Redesigning a minibinder against an antibiotic biosynthesis monooxygenase

The target is an antibiotic biosynthesis monooxygenase from Actinomycetes.

Target sequence: MVVFVNRLVLTGSAAELEQRYAKVADFMRAQDGIIRYRLLRSRKDPSVYFNVAEWTDQERFDRALKDPRFRSLLAPVLEVVTGEPYVTDVVLAGEAVQVG

Starting binder: EKLTKVKAKAYSLLAQYNIALTKTNDAEEIVEDISEADDGEVLSKKALKKLLKYAKKANKARKNGEVEKAQKIDEKIKKFVLKEAKKYIEKQEQ

The two are predicted to dock like this:
């Protein structure tokens, strides 16, 4: 499993980012290997968002990333945001402990 | 119309920049990926050298943990690519 984390700083409208990103998300959730994604907005600094997407493996993530449809959908998103992407390994994980 | 064409060219290349940045932190690899995608259309050899200078500065900031500085440099890259795309479109309309 790999986790994609992208720190997004608004350079345009938050509403435009969310609308344009939804199209990227629709593409991504149809791809083989996607587990889950979330677009998160910082409460402390609302100009900052985080995209967190979980993928089964690097190969499937790479396949989605190389698809020309991804580039076409990403291009308009970049008009309103500047990103800082990270592909990460899970080094520690756990579930909530049930009580009783 | 002209602004729409400039944005289409520029942001297609900027999308490729972001895709390359996801895969590597080597500025030369990033610029080579952009150069291959552009195929000499928008970015001259001189423009690619300037892009490499920007990419090296951004990657140095990333290696030092200066994410906000790196993103500010990426904004300069965005402006630079927009400027080059504008020059390309204007040359085609003459």
């Amino acid at each position: 499993m790999v986790v994609f984390v992208n720190r997004l700083v608004l350079t345009g409208s938050a509403a435009e980012l969310e609308q344009r990103y939804a199209k990227v998300a629709d593409f991504m959730r149809a791809q083989d290997g996607i587990i889950r994604y979330r677009l998160l907005r910082s409460r402390k600094d609302p100009s900052v968002y985080f995209n967190v997407a979980e993928w089964t493996d690097q190969e499937r993530f790479d396949r989605a990333l190389k698809d020309p449809r991804f580039r076409s959908l990403l291009a308009p998103v970049l008009e309103v945001v500047t990103g800082e992407p990270y592909v990460t390994d899970v080094v520690l994980a756990g579930e909530a402990v049930q009580v009783g | 119309e002209k602004l729409t064409k400039v944005k289409a060219k520029a942001y297609s290349l900027l999308a490729q920049y972001n895709i390359a940045l996801t895969k590597t932190n080597d500025a030369e690899e990033i610029v080579e990926d952009i150069s291959e995608a552009d195929d000499g259309e928008v970015l001259s050899k001189k423009a690619l050298k300037k892009l490499l200078k920007y990419a090296k500065k951004a990657n140095k900031a990333r290696k030092n943990g200066e994410v906000e500085k790196a993103q500010k440099i990426d904004e300069k890259i965005k402006k630079f690519v927009l400027k080059e795309a504008k020059k390309y479109i204007e040359k085609q309309e003459q």

Every structure and every verdict on binding here comes from computation, with no experimental measurement behind it.

Round 1 makes two swaps in the binder's first helix, Y11S and A15G, and scores far below the starting design. Originally, Tyr11 rests on the target's Ala75, Leu78 and Glu79, and Ala15 on its Arg71, Leu74 and Ala75. The variant has no reliable binding pose. Both swaps remove nonpolar surface, and glycine also destabilizes helices, so either could be responsible.

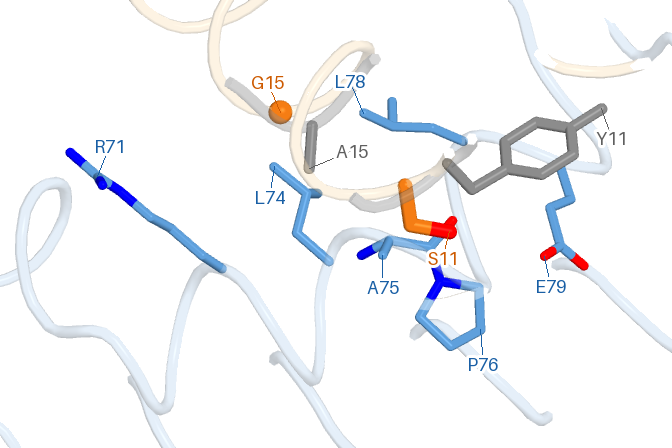
Y11S and A15G beside target Arg71, Leu74, Ala75, Leu78 and Glu79, with old side chains gray, new ones orange and target residues blue. Dashes in these pictures mark polar contacts in a single prediction; the text goes by what most predictions agree on, which may be fewer bonds.

Round 2 tries K7E with Y11L, and predicted affinity falls sharply. Leu11 reaches the same three target residues as the tyrosine. The binder's Lys7 only grazes target Glu79, but a glutamate there puts two negative charges close together, a plausible penalty. Farther off, the binder's Glu68 loses its salt bridge to target Arg7.

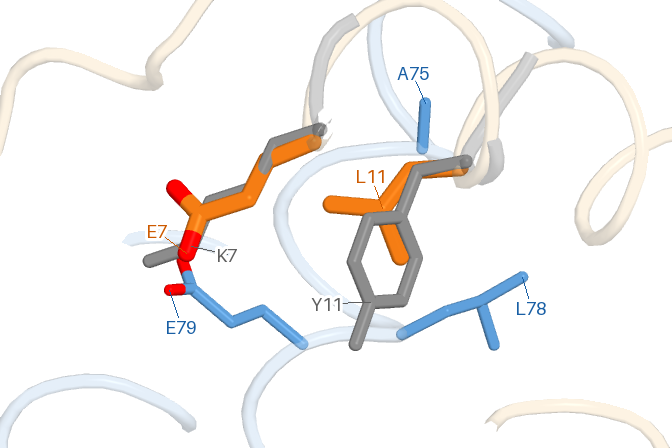
Y11L and K7E near target Ala75, Leu78 and Glu79.

Round 3 pairs K7E with D74E and also lands far below the starting design, which is still the current lead. Glu7 again faces target Glu79, and lengthening binder residue 74 leaves its negative charge next to target Glu84. The binder's Glu68 and Gln71 lose their bonds to target Arg7. K7E is a suspect in both rounds, though it is never tested alone.

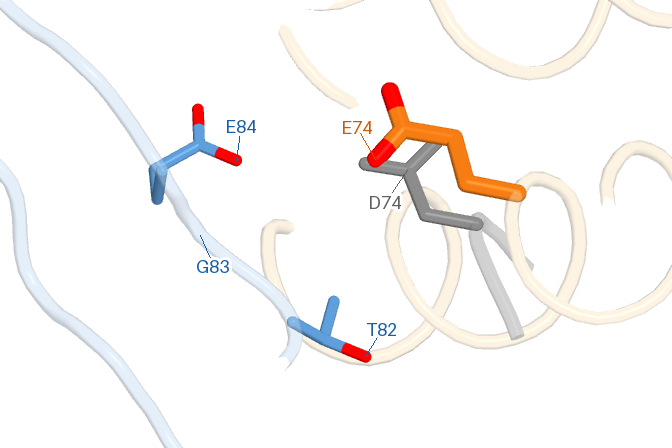
D74E beside target Thr82, Gly83 and Glu84.

With N18A and Q71L in round 4, predicted affinity drops steeply. In the current lead, Asn18 lies against target Leu78, while Gln71, in helix 4, hydrogen-bonds to the target's Arg7 side chain and the backbone of its Arg7 and Thr82. Leucine's side chain cannot make those bonds, and alanine has less reach than asparagine. Either loss may contribute to the model finding no convincing pose.

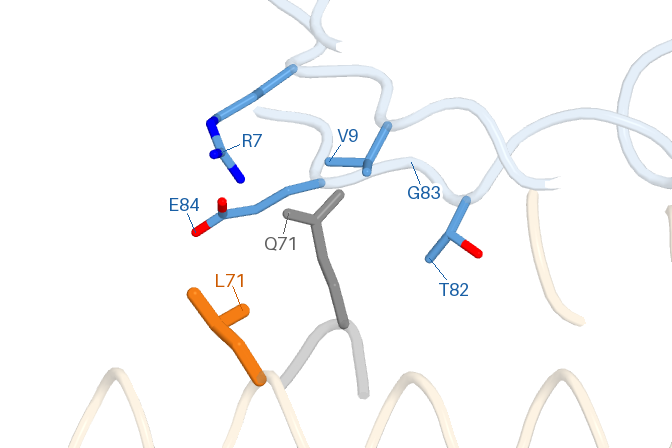
Q71L among target Arg7, Val9, Thr82 and Glu84.

Round 5 brings I19L and I73V, and the result scores far below the current lead, with no dependable pose. The binder's original Ile19 sits against target Phe70 and Arg71, while Ile73 has no stable target contact. Leucine's different branching might fit poorly, or the smaller valine might loosen the binder's own packing. The contacts cannot settle which.

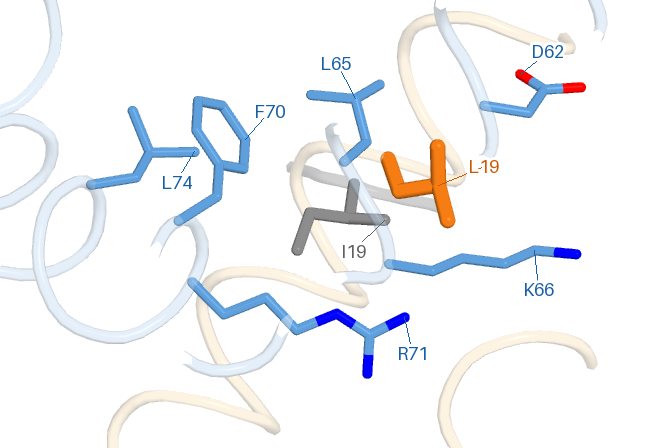
I19L near target Leu65, Phe70, Arg71 and Leu74.

In round 6, Q16L and E68L bring a large fall in predicted affinity. Each removes a polar partner for a target arginine: Gln16 hydrogen-bonds to Arg71, and Glu68 forms the salt bridge with Arg7. Leucine can do neither, which may be why the complex cannot be placed with confidence.

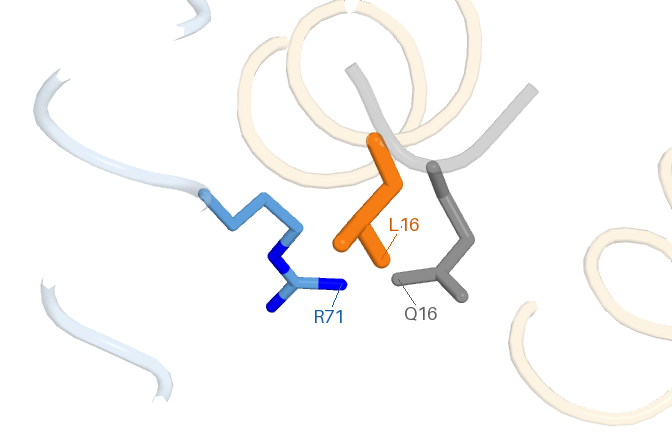
Q16L beside target Arg71, with the variant overlaid on the earlier design's pose.

Round 7 combines K23D, N25D and Q71K and scores far below the current lead, again without a trustworthy pose. Neither Lys23 nor the loop residue Asn25 holds a steady target contact beforehand. Lysine at binder position 71 would replace the hydrogen-bonding glutamine with a positive charge near target Arg7. Repulsion is a reasonable guess, but three charges change at once.

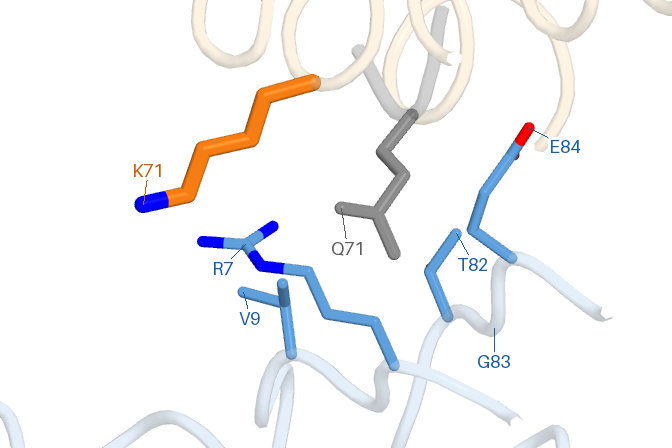
Q71K near target Arg7, Thr82 and Glu84, with the variant overlaid on the earlier design's pose.

Round 8 tests L21A, A37S and Q71W, and predicted affinity is much lower. Shrinking Leu21 leaves only a glancing contact with target Pro85, and Ser37 gives up the alanine's faint touch on target Arg71. Trp71 keeps none of the glutamine's bonds and finds no steady partner. The binder's Thr22 also leaves target Leu65, suggesting that the disturbance spreads across the interface.

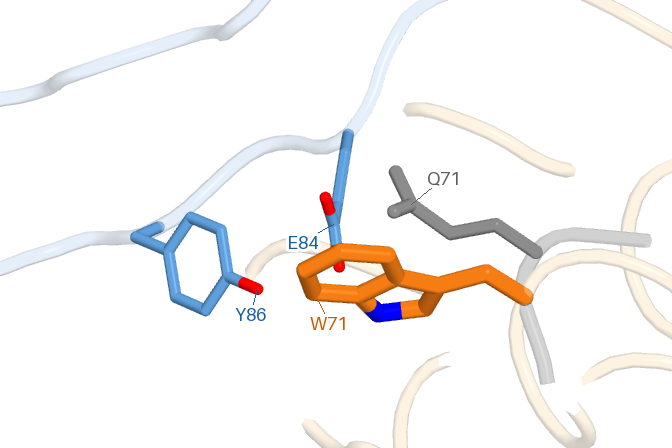
Q71W with target Glu84 and Tyr86, with the old binder overlaid on the new pose.

Round 9 introduces K9L and N18Q, and the design scores above the current lead. Leu9, like the lysine before it, has no steady target contact. Gln18 keeps the contact with target Leu78 and, being one carbon longer, also reaches Gly83. The binder's Asp38 gains a backbone hydrogen bond with target Arg71. The extra reach may help, as may the better helix-forming tendency of glutamine over asparagine. The Glu68 salt bridge to target Arg7 disappears, so it seems dispensable here. Both swaps carry forward.

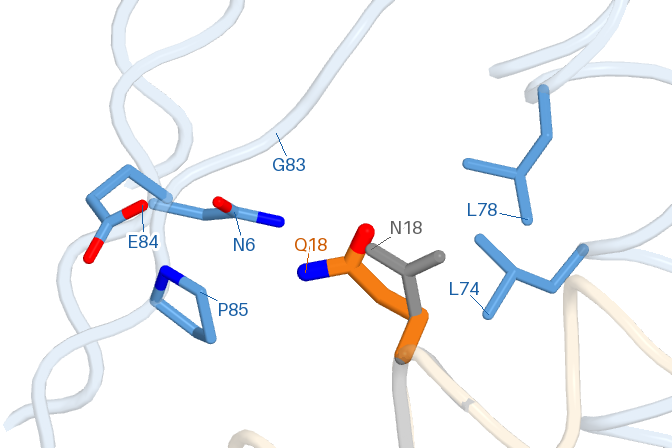
N18Q near target Leu74, Leu78, Gly83 and Pro85.

Round 10 adds S12D, K23L and E75L, and predicted affinity rises. Ser12 hydrogen-bonds to target Arg71, and Asp12 turns that pairing into a salt bridge. Lys23 only brushes target Leu65, whereas Leu23 settles against Asp62, Leu65 and Lys66. Leu75, like the glutamate it replaces, hardly meets the target. The binder's Ile19 also picks up target Leu65 and Leu74, although Gln18 loses target Gly83 and the Asp38 bond goes. The charge pair and the broader nonpolar patch are the likeliest sources of the gain. All three swaps join the current lead.

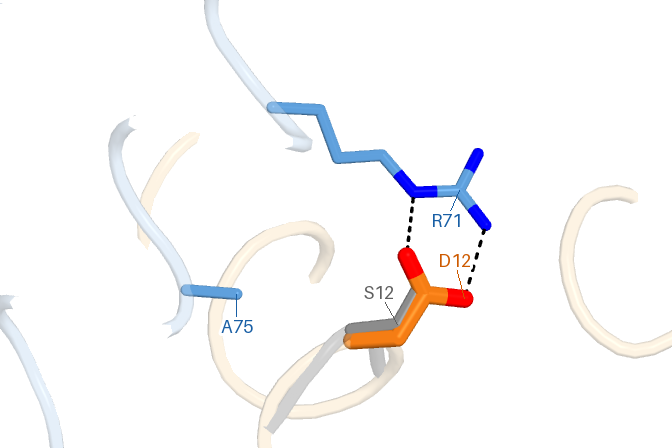
S12D beside target Arg71 and Ala75.

Round 11 makes Y11Q, A15M and L75H, and the variant scores far below the new lead, with no credible pose. Glutamine removes the ring lying on target Ala75, Leu78 and Glu79. Methionine needs much more room than Ala15 takes up against target Leu74 and Ala75. Since Leu75 only skims target Thr82, the helix 1 swaps seem the likelier causes.

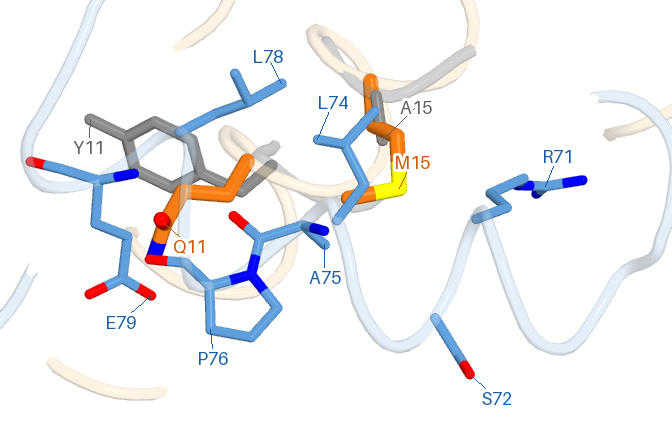
A15M and Y11Q near target Arg71, Leu74, Ala75, Leu78 and Glu79, with the variant overlaid on the earlier design's pose.

D12N, L23K and K78M make up round 12, where predicted affinity falls a long way. Asn12 trades the salt bridge with target Arg71 for a hydrogen bond, and Lys23 loses the leucine's hold on target Asp62, Leu65 and Lys66. Met78 makes a firmer contact, with target Thr82, than the lysine made anywhere, but apparently does not compensate. This supports the reading of round 10 without separating positions 12 and 23.

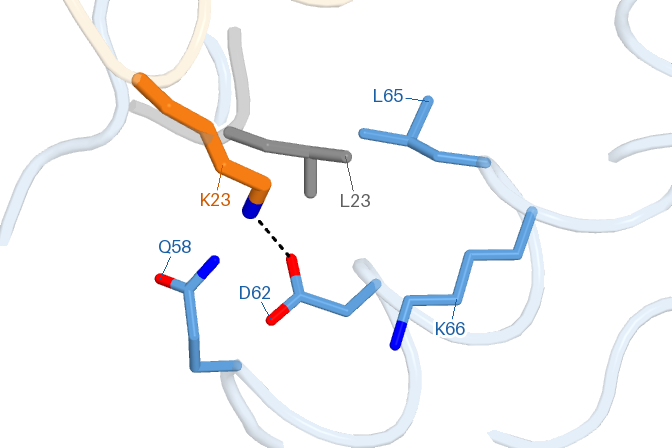
L23K beside target Asp62, Leu65 and Lys66.

Round 13, with A15Y and Q71N, scores well below the current lead. Tyr15 reaches target Phe70, Arg71 and Leu74 and hydrogen-bonds to the backbone of Leu65. Its neighbors give up contacts, however: Tyr11 with target Ala75, Gln16 with target Arg71, and Ile19 with target Phe70. The large ring probably disturbs how the helix sits. Binder residue 71 touches the target only lightly as either glutamine or asparagine.

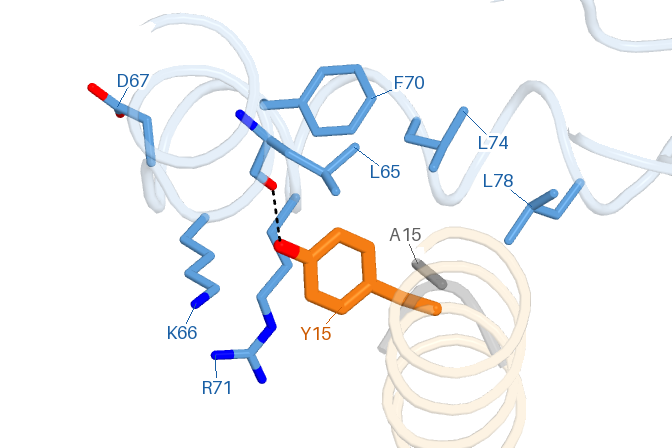
A15Y among target Leu65, Phe70, Arg71 and Leu74.

In round 14, Q18Y, L23A and Q71D lower predicted affinity, by a plain but smaller margin. Where Gln18 now rests on target Leu74, Tyr18 adds Asn6, Gly83 and Pro85, with a hydrogen bond to Asn6. Asp71 forms a salt bridge with target Arg7. Ala23, though, has no steady contact with the patch that leucine covers. That loss may outweigh the gains, although the new contacts could carry costs of their own.

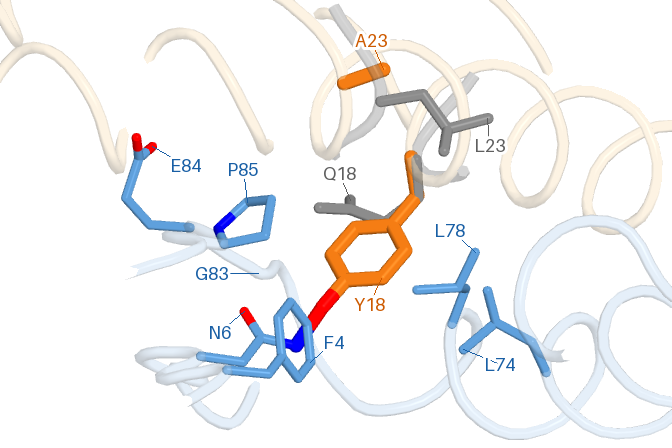
Q18Y and L23A, with target Phe4, Asn6, Leu74, Gly83 and Pro85.

Round 15 applies Y11F and K78L and comes in far below the current lead. Phe11 lies on the same target Ala75, Leu78 and Glu79 as the tyrosine, and Leu78 on the binder loses only the lysine's slight contacts with target Thr11 and Leu78. The tyrosine hydroxyl or the lysine charge may matter, but the contacts do not explain so large a drop.

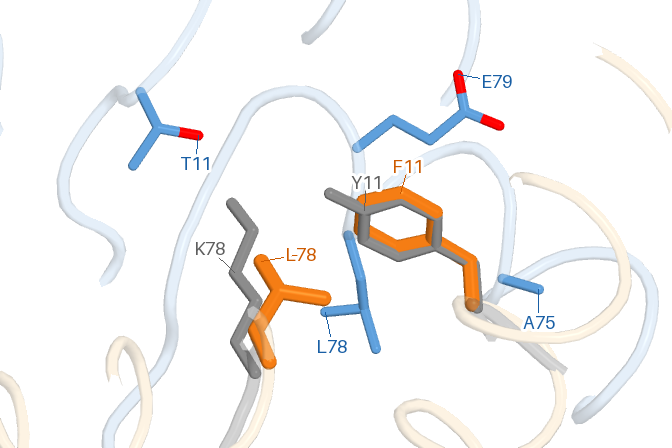
Y11F and K78L near target Thr11, Ala75, Leu78 and Glu79.

Round 16 tries Q16M and R62H, and predicted affinity falls. Met16 leans on target Arg71 as the glutamine does. In helix 3, His62 hydrogen-bonds to and lies against target Glu84, replacing the salt bridge made by Arg62. Histidine is mostly uncharged, so a weaker attraction is a plausible cause, even though the binder's Asp74 no longer sits close to that glutamate.

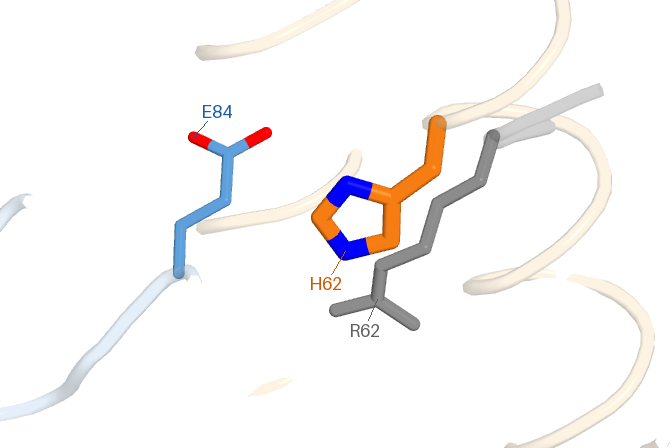
R62H beside target Glu84.

The best design overall is the one from round 10. It carries K9L, S12D, N18Q, K23L and E75L, scores far above the start, and has a confidently predicted interface.

Final binder: EKLTKVKALAYDLLAQYQIALTLTNDAEEIVEDISEADDGEVLSKKALKKLLKYAKKANKARKNGEVEKAQKIDLKIKKFVLKEAKKYIEKQEQ

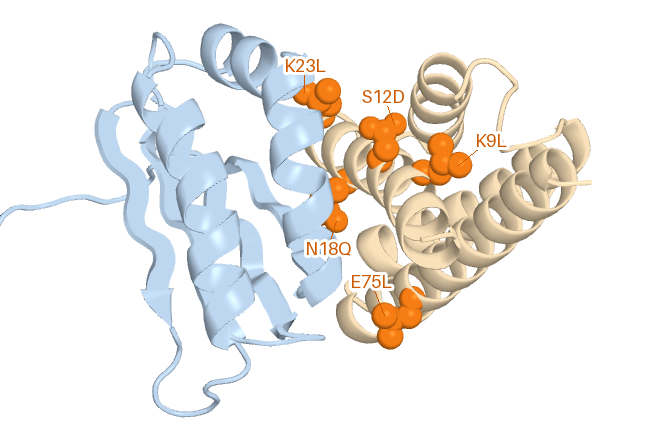
The whole final complex, with the target pale blue, the binder pale orange and the side chains that differ from the start as orange spheres.

The predictions favor a binder whose first helix carries most of the interface, along a largely nonpolar strip of the target. They favor tyrosine at binder position 11 over target Ala75, Leu78 and Glu79, a small alanine at 15 against Leu74 and Ala75, and glutamine at 18 beside Leu74. Further along, binder Ile19 covers target Leu65, Phe70, Arg71 and Leu74, Leu21 meets Pro85, and Thr22 meets Phe4, Phe61, Leu65 and Pro85. Position 23 does best as a leucine reaching target Leu65. Around this strip, the favored charges are aspartate at binder position 12 for target Arg71, with Gln16 alongside, and arginine at 62 for target Glu84.

The predictions argue against an acid at binder position 7 near target Glu79, glycine or a bulky residue at 15, lysine or alanine at 23, and replacing Tyr11 or Ile19. No variant replacing Gln71 scores higher either, although it contributes little contact in the final complex. Every swap is tested in company, so these preferences for single positions remain inferences.